Nanobody mutations at the interface with mini-circle protein

The target is mini-circle protein from Actinomycetes, and the binder is a 117-residue nanobody (VHH). The site combines a helical surface with neighboring loops and is rich in acidic side chains. All structures here are predicted, and each effect on binding is computed from them rather than measured.

Target sequence: MTAHDPRRFGPMTAPERETLDHWVDFYRQSLLLKIDGLGPDQLCRRSVPPSTMSPIGLVRHLTEVEAYWLREVLLDEEQPDLYCTVTSREGDFDDVDPATAGADVERYRAELVATRAAQASWTDLDGPVRGLRRGETVNLRWILSHLIEEYARHLGHLDLLREAIDGRTGY

Starting nanobody: QLQLVESGGGLVQAGGSLRLSCTASGSVKAMGWFRQGPGKEREFVAVIRWTSGSTYYVDSVKGRFTISRDNAKNTLYLQMNSLKSEDTAVYYCAAGYSYTQYRELYWGKGTRVTVSS

In silico complex, binder last:
């Protein structure tokens, strides 16, 4: 157990919205904890071949996941290309660079400021959100549940990547 | 579900011009053009974001091709000038419900452009 782990499991008896918000934030904190102490070269290391995933690739990917679901879909906001483009369709994973890895982490932190604000601005779990997913309506309950699934899956990937880099493990 | 119908292809001499059109059956966030030459993989040509009008082009067509849209007609255009034999391809209209999720594109059936010398 690290002395700087800010994560908490509570409350385990909260209403649904508070519970969903807690799990999303728990995983946001988990991402940052699981990359802590990796230098730029390690952040970019594709440590489980043949996968092109790296710790910073997952940070870049989840930055786009946050922006897509909580800004483009939730609020119908047009988003700029961040890492994936029409000519580099997996640029989040493919275009990692030690020289910019620190900036990628800071972009994730900055995106969380915006996506937490967007998330807090929307109270109704059941009604359709402002934007569409693949032309279909979606509600906030679905979005938060999917974010939990997206984070949980990729943090499992990150755990294996991190262990292969420096042997560090942990929940 | 989303249907895309291209038109405007044909035979044209090198140095000539051609205008392609594509009409979408419903709301889109982005539309663009891809092309596939003989024996080649499908390649990106140009894209326009529907609301903002922001555009992006592959380097090989910059200055010669212009992508545009007509929101009222829900129609995408590609103006192709100074055509070269290497532009010979089937041109595919593509559209998406996301500004950034390029893996989830819908495609038209294509329109053939042949540039003769």
């Amino acid at each position: 157990m690290t002395a700087h782990d800010p994560r908490r499991f509570g409350p385990m008896t909260a209403p649904e919205r508070e519970t969903l918000d807690h799990w999303v934030d728990f995983y946001r904190q988990s991402l940052l904890l699981k990359i802590d102490g990796l230098g730029p070269d390690q952040l970019c290391r594709r440590s489980v071949p043949p996968s092109t995933m790296s710790p910073i690739g997952l940070v870049r990917h989840l930055t786009e996941v946050e922006a897509y679901w909580l800004r483009e879909v939730l609020l119908d906001e047009e988003q700029p290309d961040l890492y994936c483009t029409v000519t580099s369709r997996e640029g989040d994973f493919d275009d990692v660079d030690p020289a910019t890895a620190g900036a990628d982490v800071e972009r994730y932190r900055a995106e969380l400021v915006a996506t937490r604000a967007a998330q807090a601005s929307w109270t109704d779990l059941d009604g359709p959100v402002r934007g569409l997913r693949r032309g279909e309506t979606v509600n906030l309950r679905w979005i938060l549940s999917h974010l939990i699934e997206e984070y949980a899956r990729h943090l499992g990937h990150l755990d294996l990547l991190r262990e292969a880099i420096d042997g560090r493990t942990g929940y | 579900q989303l249907q895309l119908v291209e038109s405007g292809g044909g035979l044209v001499q090198a140095g000539g011009s051609l205008r392609l059109s594509c009409t979408a059956s419903g709301s889109v966030k982005a539309m663009g053009w891809f092309r596939q030459g003989p024996g080649k993989e499908r390649e990106f040509v140009a894209v326009i974001r529907w609301t903002s009008g922001s555009t992006y082009y592959v380097d090989s067509v910059k200055g010669r091709f212009t992508i545009s849209r007509d929101n009222a007609k829900n129609t995408l255009y590609l103006q192709m000038n100074s055509l070269k034999s290497e532009d010979t391809a089937v041109y595919y209209c593509a559209a998406g419900y996301s500004y950034t999720q390029y893996r989830e594109l819908y495609w038209g059936k294509g329109t053939r452009v042949t540039v003769s010398s």

Numbering is sequential along each chain and follows no antibody scheme. Each variant is made from, and compared with, the template: the best nanobody so far, initially the starting one. All mutations are in the binder.

The mutation p.Glu104Trp replaces a glutamate that forms a salt bridge with target Arg134. It is predicted to be neutral and is not kept. Tryptophan finds no steady contact, but new contacts elsewhere, with target Glu77 and Glu78, may offset the lost charge pair.

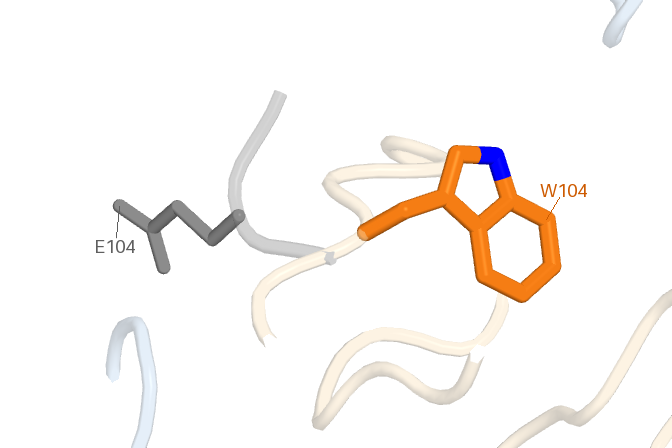
p.Glu104Trp, with the old binder laid onto the new pose, the old side chain gray and the new one orange; target residues, blue in close-ups, are too distant to appear here. In every panel, a dashed line is a polar contact in that particular model; the text counts only contacts that most of the models share.

In p.Gln101Arg, the original glutamine rests against target Tyr68. The variant comes out ahead in the prediction and becomes the template. Arginine keeps the same contact, so the gain may reflect a positive charge suiting this acidic site.

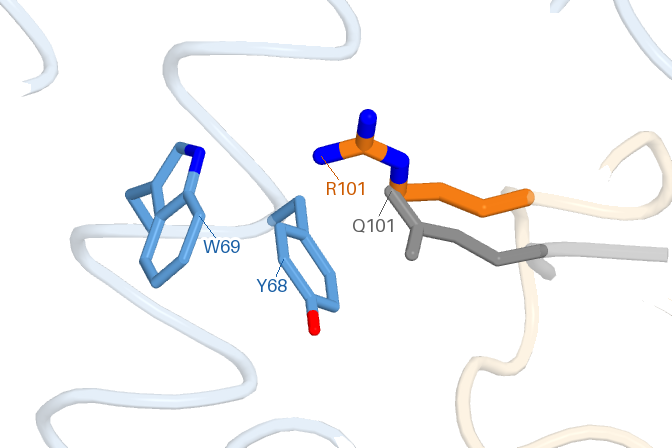
p.Gln101Arg beside target Tyr68 and Trp69.

Binder Ser52 hydrogen-bonds to target Glu78, and p.Ser52His swaps its hydroxyl for a ring. This is computed to be unfavorable. The complex is not modelled reliably; a small hydrogen-bonding group probably fits here more easily than histidine.

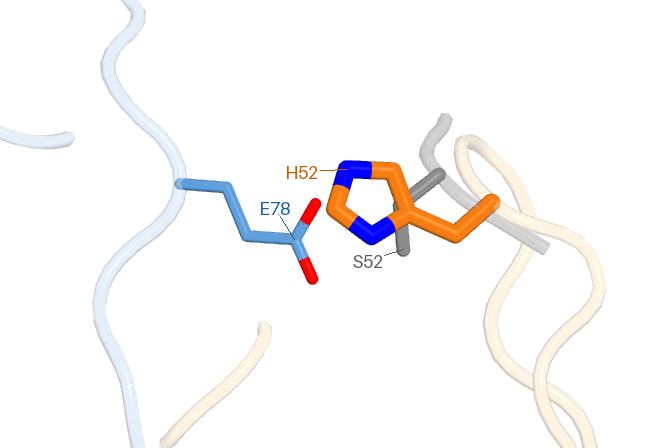
p.Ser52His beside target Glu78.

The variant p.Val28Thr + p.Tyr97Leu + p.Ser98Ala alters a valine with no steady contact, a tyrosine lying against target Arg134 and Gly135, and a serine that touches target Tyr68 and hydrogen-bonds to Glu72. It is a far poorer predicted binder. No trustworthy pose emerges, and the loss cannot be assigned to any one mutation.

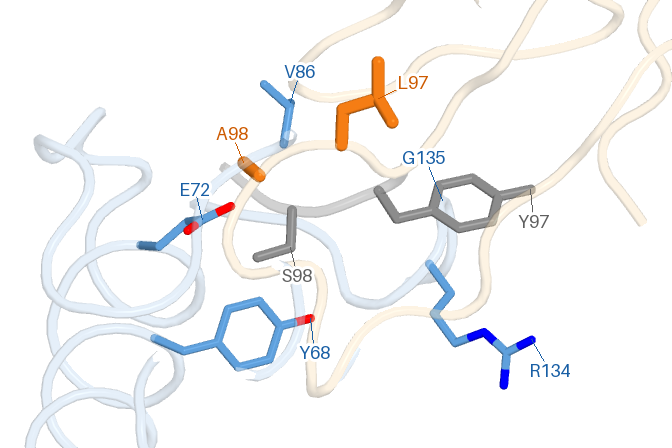
p.Tyr97Leu + p.Ser98Ala laid onto the template's pose, with target Tyr68, Glu72, Arg134 and Gly135.

With p.Tyr97Gln, the ring against target Arg134 and Gly135 gives way to a flexible amide. The change is predicted to be neutral, and the template stands. Glutamine still reaches Arg134, suggesting that the ring and the Gly135 contact are dispensable.

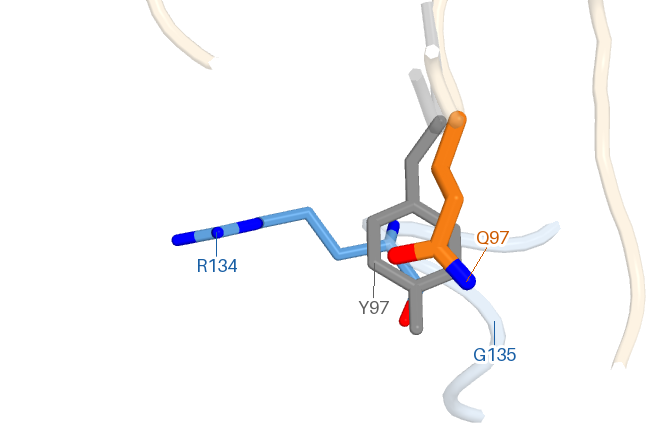
p.Tyr97Gln with target Arg134 and Gly135.

The mutation p.Ala30Gln lengthens a residue that has no steady target contact. It is computed to be favorable and joins Arg101 in the template. Glutamine makes no steady contact either, and binder Ser98 loses its hydrogen bond to target Glu72, so the contacts do not explain the gain.

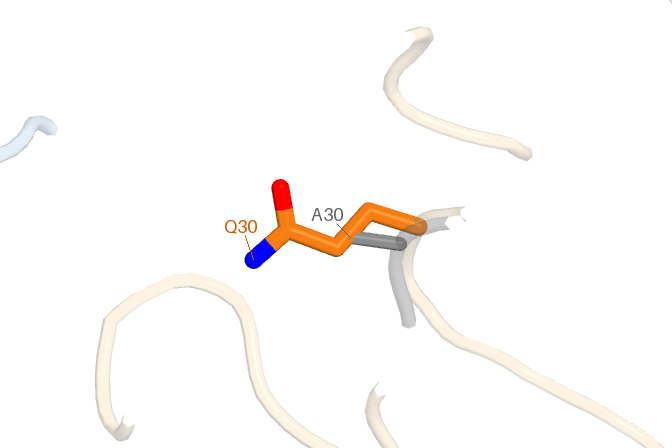
p.Ala30Gln, with no target residue near enough to draw.

Binder Arg49, changed in p.Arg49Gln, forms salt bridges with target Glu78 and Asp81 and hydrogen-bonds to the backbone of target Gln79. The variant comes out behind in the prediction. Glutamine holds none of these contacts, although binder Ser98 regains its bond to target Glu72. A shorter, uncharged side chain is probably a poor partner for the acidic loop.

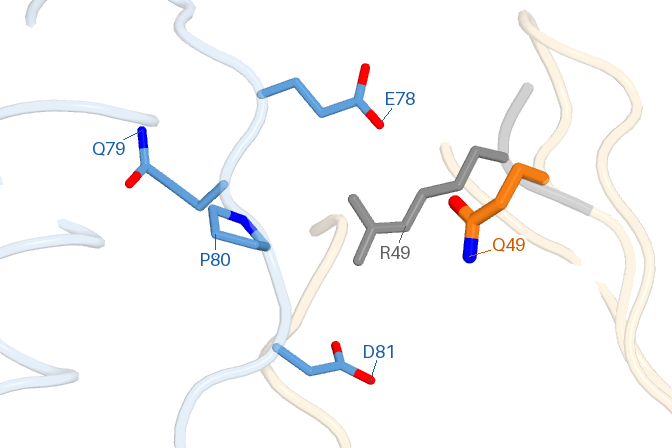
p.Arg49Gln facing target Glu78, Gln79, Pro80 and Asp81.

In p.Thr51Ser + p.Ser98Ala, the threonine has no steady partner and the serine touches target Tyr68. The pair is predicted to be neutral and is not carried forward. Alanine preserves the Tyr68 contact, apparently needing no hydroxyl, while binder Thr100 loses touch with target Gln79.

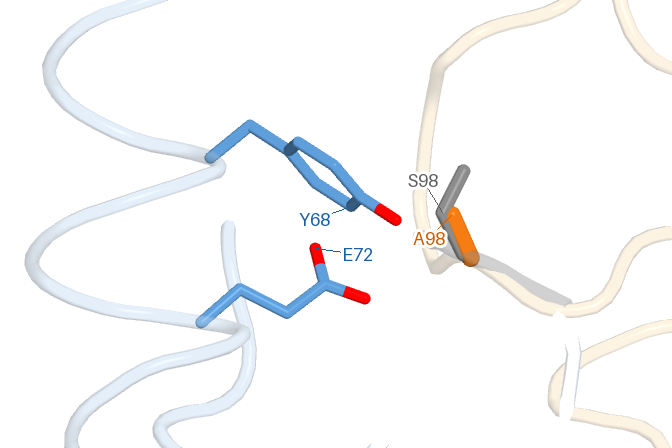
p.Ser98Ala with target Tyr68 and Glu72.

On its own, p.Thr51Ser removes a methyl group from that same threonine. The prediction puts it level with the template, which stays. Serine also lacks a steady contact, which may be why the methyl matters little.

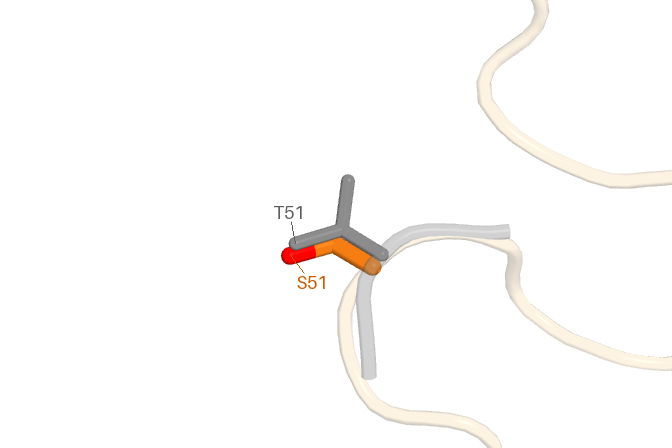
p.Thr51Ser, with no target residue within drawing distance.

The mutation p.Tyr102Pro replaces a tyrosine that lies across target Asp81, Cys84, Thr85, Val86 and Arg89, hydrogen-bonding to Asp81 and, through its backbone, to Arg89. It is computed to be neutral and is not kept. Proline retains only Cys84, Thr85 and Val86, and binder Tyr56 and Arg101 lose their contacts with target Val86 and Tyr68, respectively. New hydrogen bonds may compensate: binder Ser52 to target Glu78, and binder Thr100 to target Glu72.

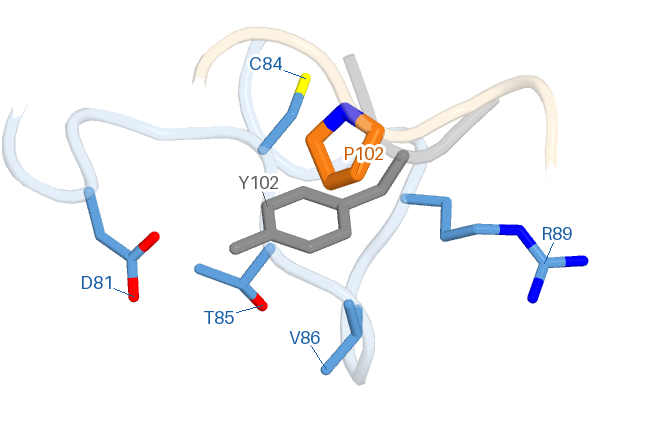
p.Tyr102Pro among target Asp81, Cys84, Thr85, Val86 and Arg89.

Of the residues changed in p.Val28Thr + p.Thr51Ser + p.Ser98Ala, only the serine steadily touches the target, at Tyr68. This variant is a poorer predicted binder. Alanine keeps that contact, and the other positions gain none. Since the same variant without p.Val28Thr is neutral, binder Thr28 is the likely cause, though the contacts do not show why.

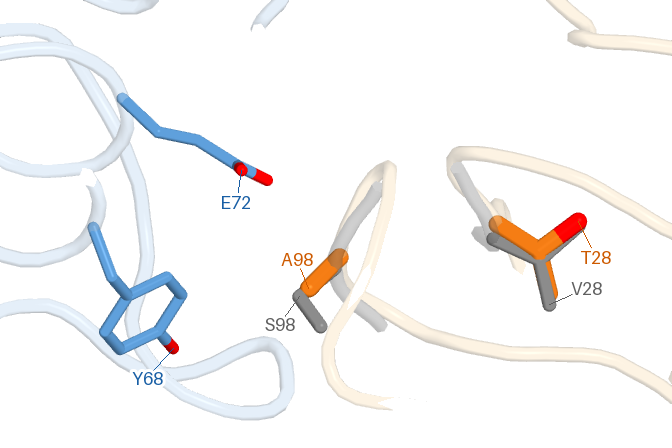
p.Val28Thr + p.Ser98Ala with target Tyr68 and Glu72.

Taken alone, p.Ser98Ala strips the hydroxyl from the serine against target Tyr68. Predicted binding is about the same, and the template is unchanged. Alanine again meets Tyr68 and binder Thr100 again leaves target Gln79, suggesting that either small residue serves.

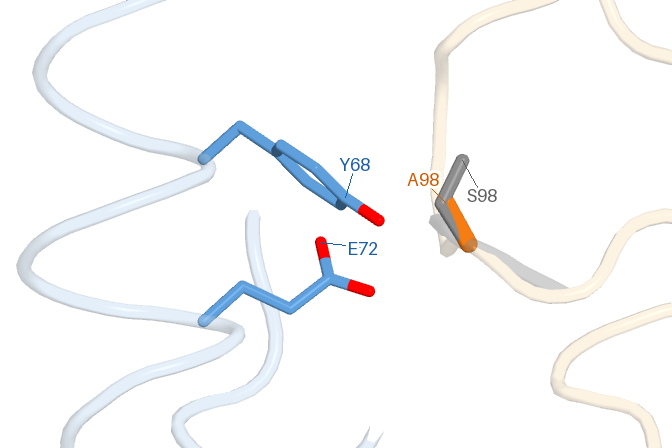
p.Ser98Ala next to target Tyr68 and Glu72.

The mutation p.Ser98Trp puts a large indole in place of that serine beside target Tyr68. It is predicted to be strongly deleterious. The nanobody cannot be placed with confidence, plausibly because the space against the target helix admits serine or alanine but not tryptophan.

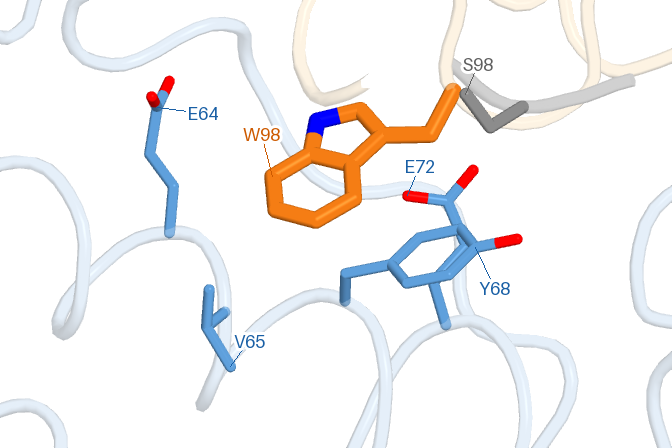
p.Ser98Trp with target Glu64, Val65, Tyr68 and Glu72.

In p.Arg49Tyr, an aromatic residue replaces the arginine linking target Glu78, Gln79 and Asp81. The variant comes out far behind in the prediction. Its pose is uncertain, but tyrosine, like glutamine, lacks the positive charge, and its rigid ring may also fit badly.

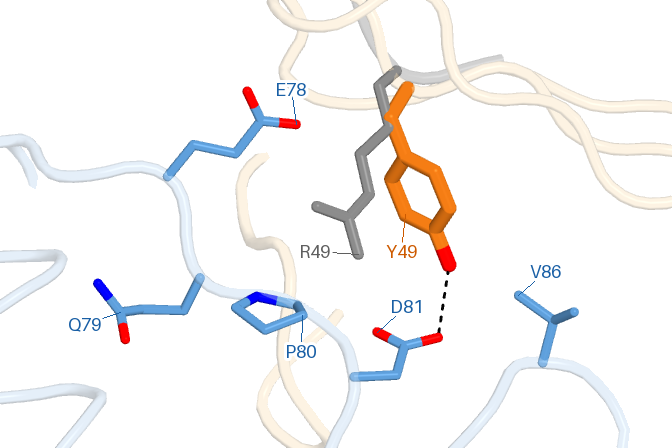
p.Arg49Tyr near target Glu78, Gln79, Asp81 and Val86.

The variant p.Arg49Tyr + p.Tyr99Lys changes that arginine together with a tyrosine that leans on target Glu72 and Glu78 and bonds to Glu72 through its backbone. It is computed to be highly unfavorable. No reliable pose results; a positive charge at binder position 99 apparently cannot stand in for Arg49, and the lysine's own effect is unresolved.

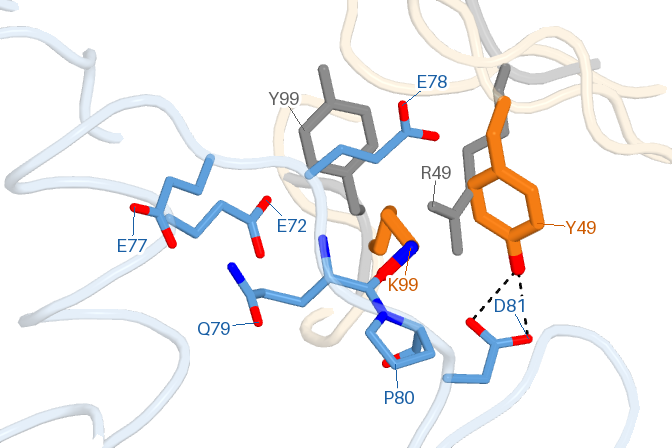
p.Arg49Tyr + p.Tyr99Lys with target Glu72, Glu77, Glu78 and Asp81.

In p.Tyr97Leu + p.Thr100Val + p.Tyr102Pro, the first tyrosine touches target Arg134 and Gly135, the threonine touches target Gln79, and the second tyrosine spans the target loop between Asp81 and Arg89. The combination is predicted to be beneficial, and all three mutations enter the template. Leucine keeps Arg134, and proline sits on target Cys84, Thr85 and Val86. Valine contacts target Glu64, Tyr68 and Gln79, with a backbone hydrogen bond to Glu72.

Elsewhere, binder Arg49 reaches target Pro80, binder Ser52 adds a backbone bond to target Glu78, binder Arg101 shifts from target Tyr68 to Glu64, and binder Tyr56 leaves target Val86. Nonpolar packing by the valine against the helix may contribute, but no variant isolates it.

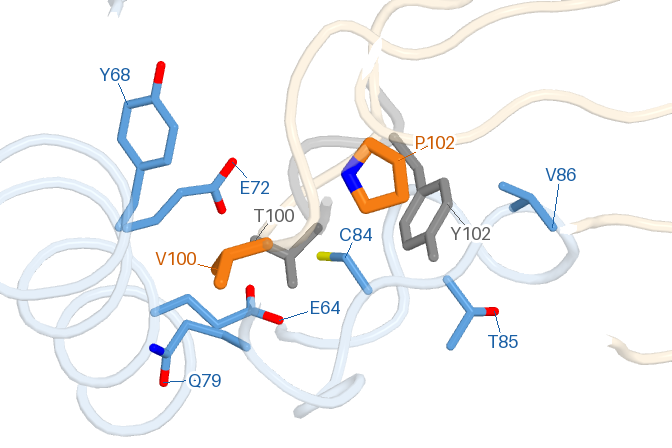
p.Thr100Val + p.Tyr102Pro with target Glu64, Tyr68, Glu72, Gln79 and Cys84 to Val86.

The variant p.Thr51Ser + p.Pro102Val changes a threonine that only grazes target Glu78 and the proline on target Cys84, Thr85 and Val86. It is a better predicted binder and becomes the template. Serine remains marginal, while valine touches Cys84 and Thr85 and makes a backbone-to-backbone hydrogen bond with Cys84. Binder Gln30, Arg49 and Val100 gain packing against target Val86, Glu78 and Ala67, respectively. Valine restores the backbone NH that proline lacks, a plausible source of the gain given that p.Thr51Ser is neutral on an earlier template, although valine is not tested alone.

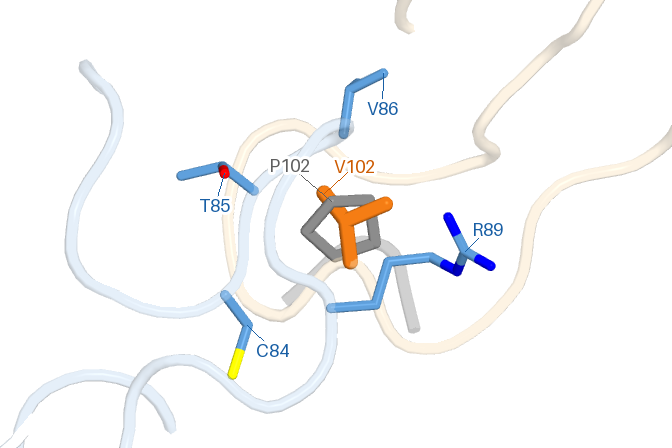
p.Pro102Val with target Cys84, Thr85, Val86 and Arg89.

This last template is the best design overall, far ahead of the start in predicted binding and with a confidently modelled interface. It carries p.Ala30Gln + p.Thr51Ser + p.Tyr97Leu + p.Thr100Val + p.Gln101Arg + p.Tyr102Val.

Final nanobody: QLQLVESGGGLVQAGGSLRLSCTASGSVKQMGWFRQGPGKEREFVAVIRWSSGSTYYVDSVKGRFTISRDNAKNTLYLQMNSLKSEDTAVYYCAAGLSYVRVRELYWGKGTRVTVSS

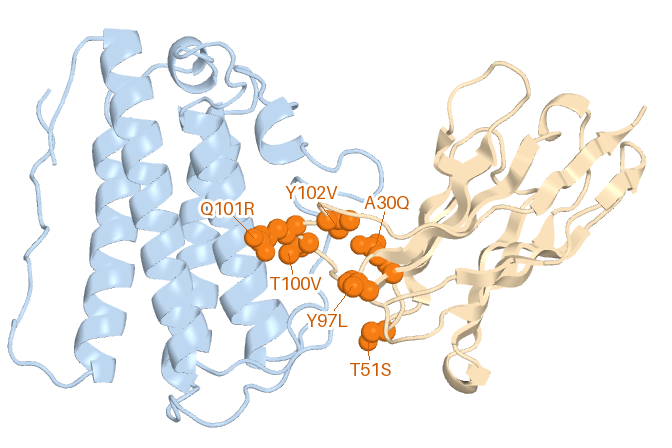
The whole final complex, with the target pale blue, the binder pale orange and side chains that differ from the start as orange spheres.

Against this target, the predictions favor positive charges placed opposite acidic residues. The clearest case is binder Arg49, paired with target Glu78 and Asp81 and supported by the hydrogen bonds of binder Ser52. Arginine is also favored at binder position 101, where it pairs with target Glu150 in the final model. Binder Lys29 and Arg103 pair with target Asp76 and Asp92, and binder Phe44 and Val47 cover target Val86, though no variant tests these.

In the binder's long CDR3 loop, the predictions favor compact side chains and backbone hydrogen bonds: a small residue at 98 against target Tyr68 and, in the combinations tried, valines at 100 and 102 whose backbones bond to target Glu72 and Cys84. Outside that loop, glutamine is preferred to alanine at binder position 30. Binder positions 51, 97 and 104 tolerate some change. The predictions argue against replacing binder Arg49, placing bulky rings at 52 or 98 and, less directly, putting threonine at 28.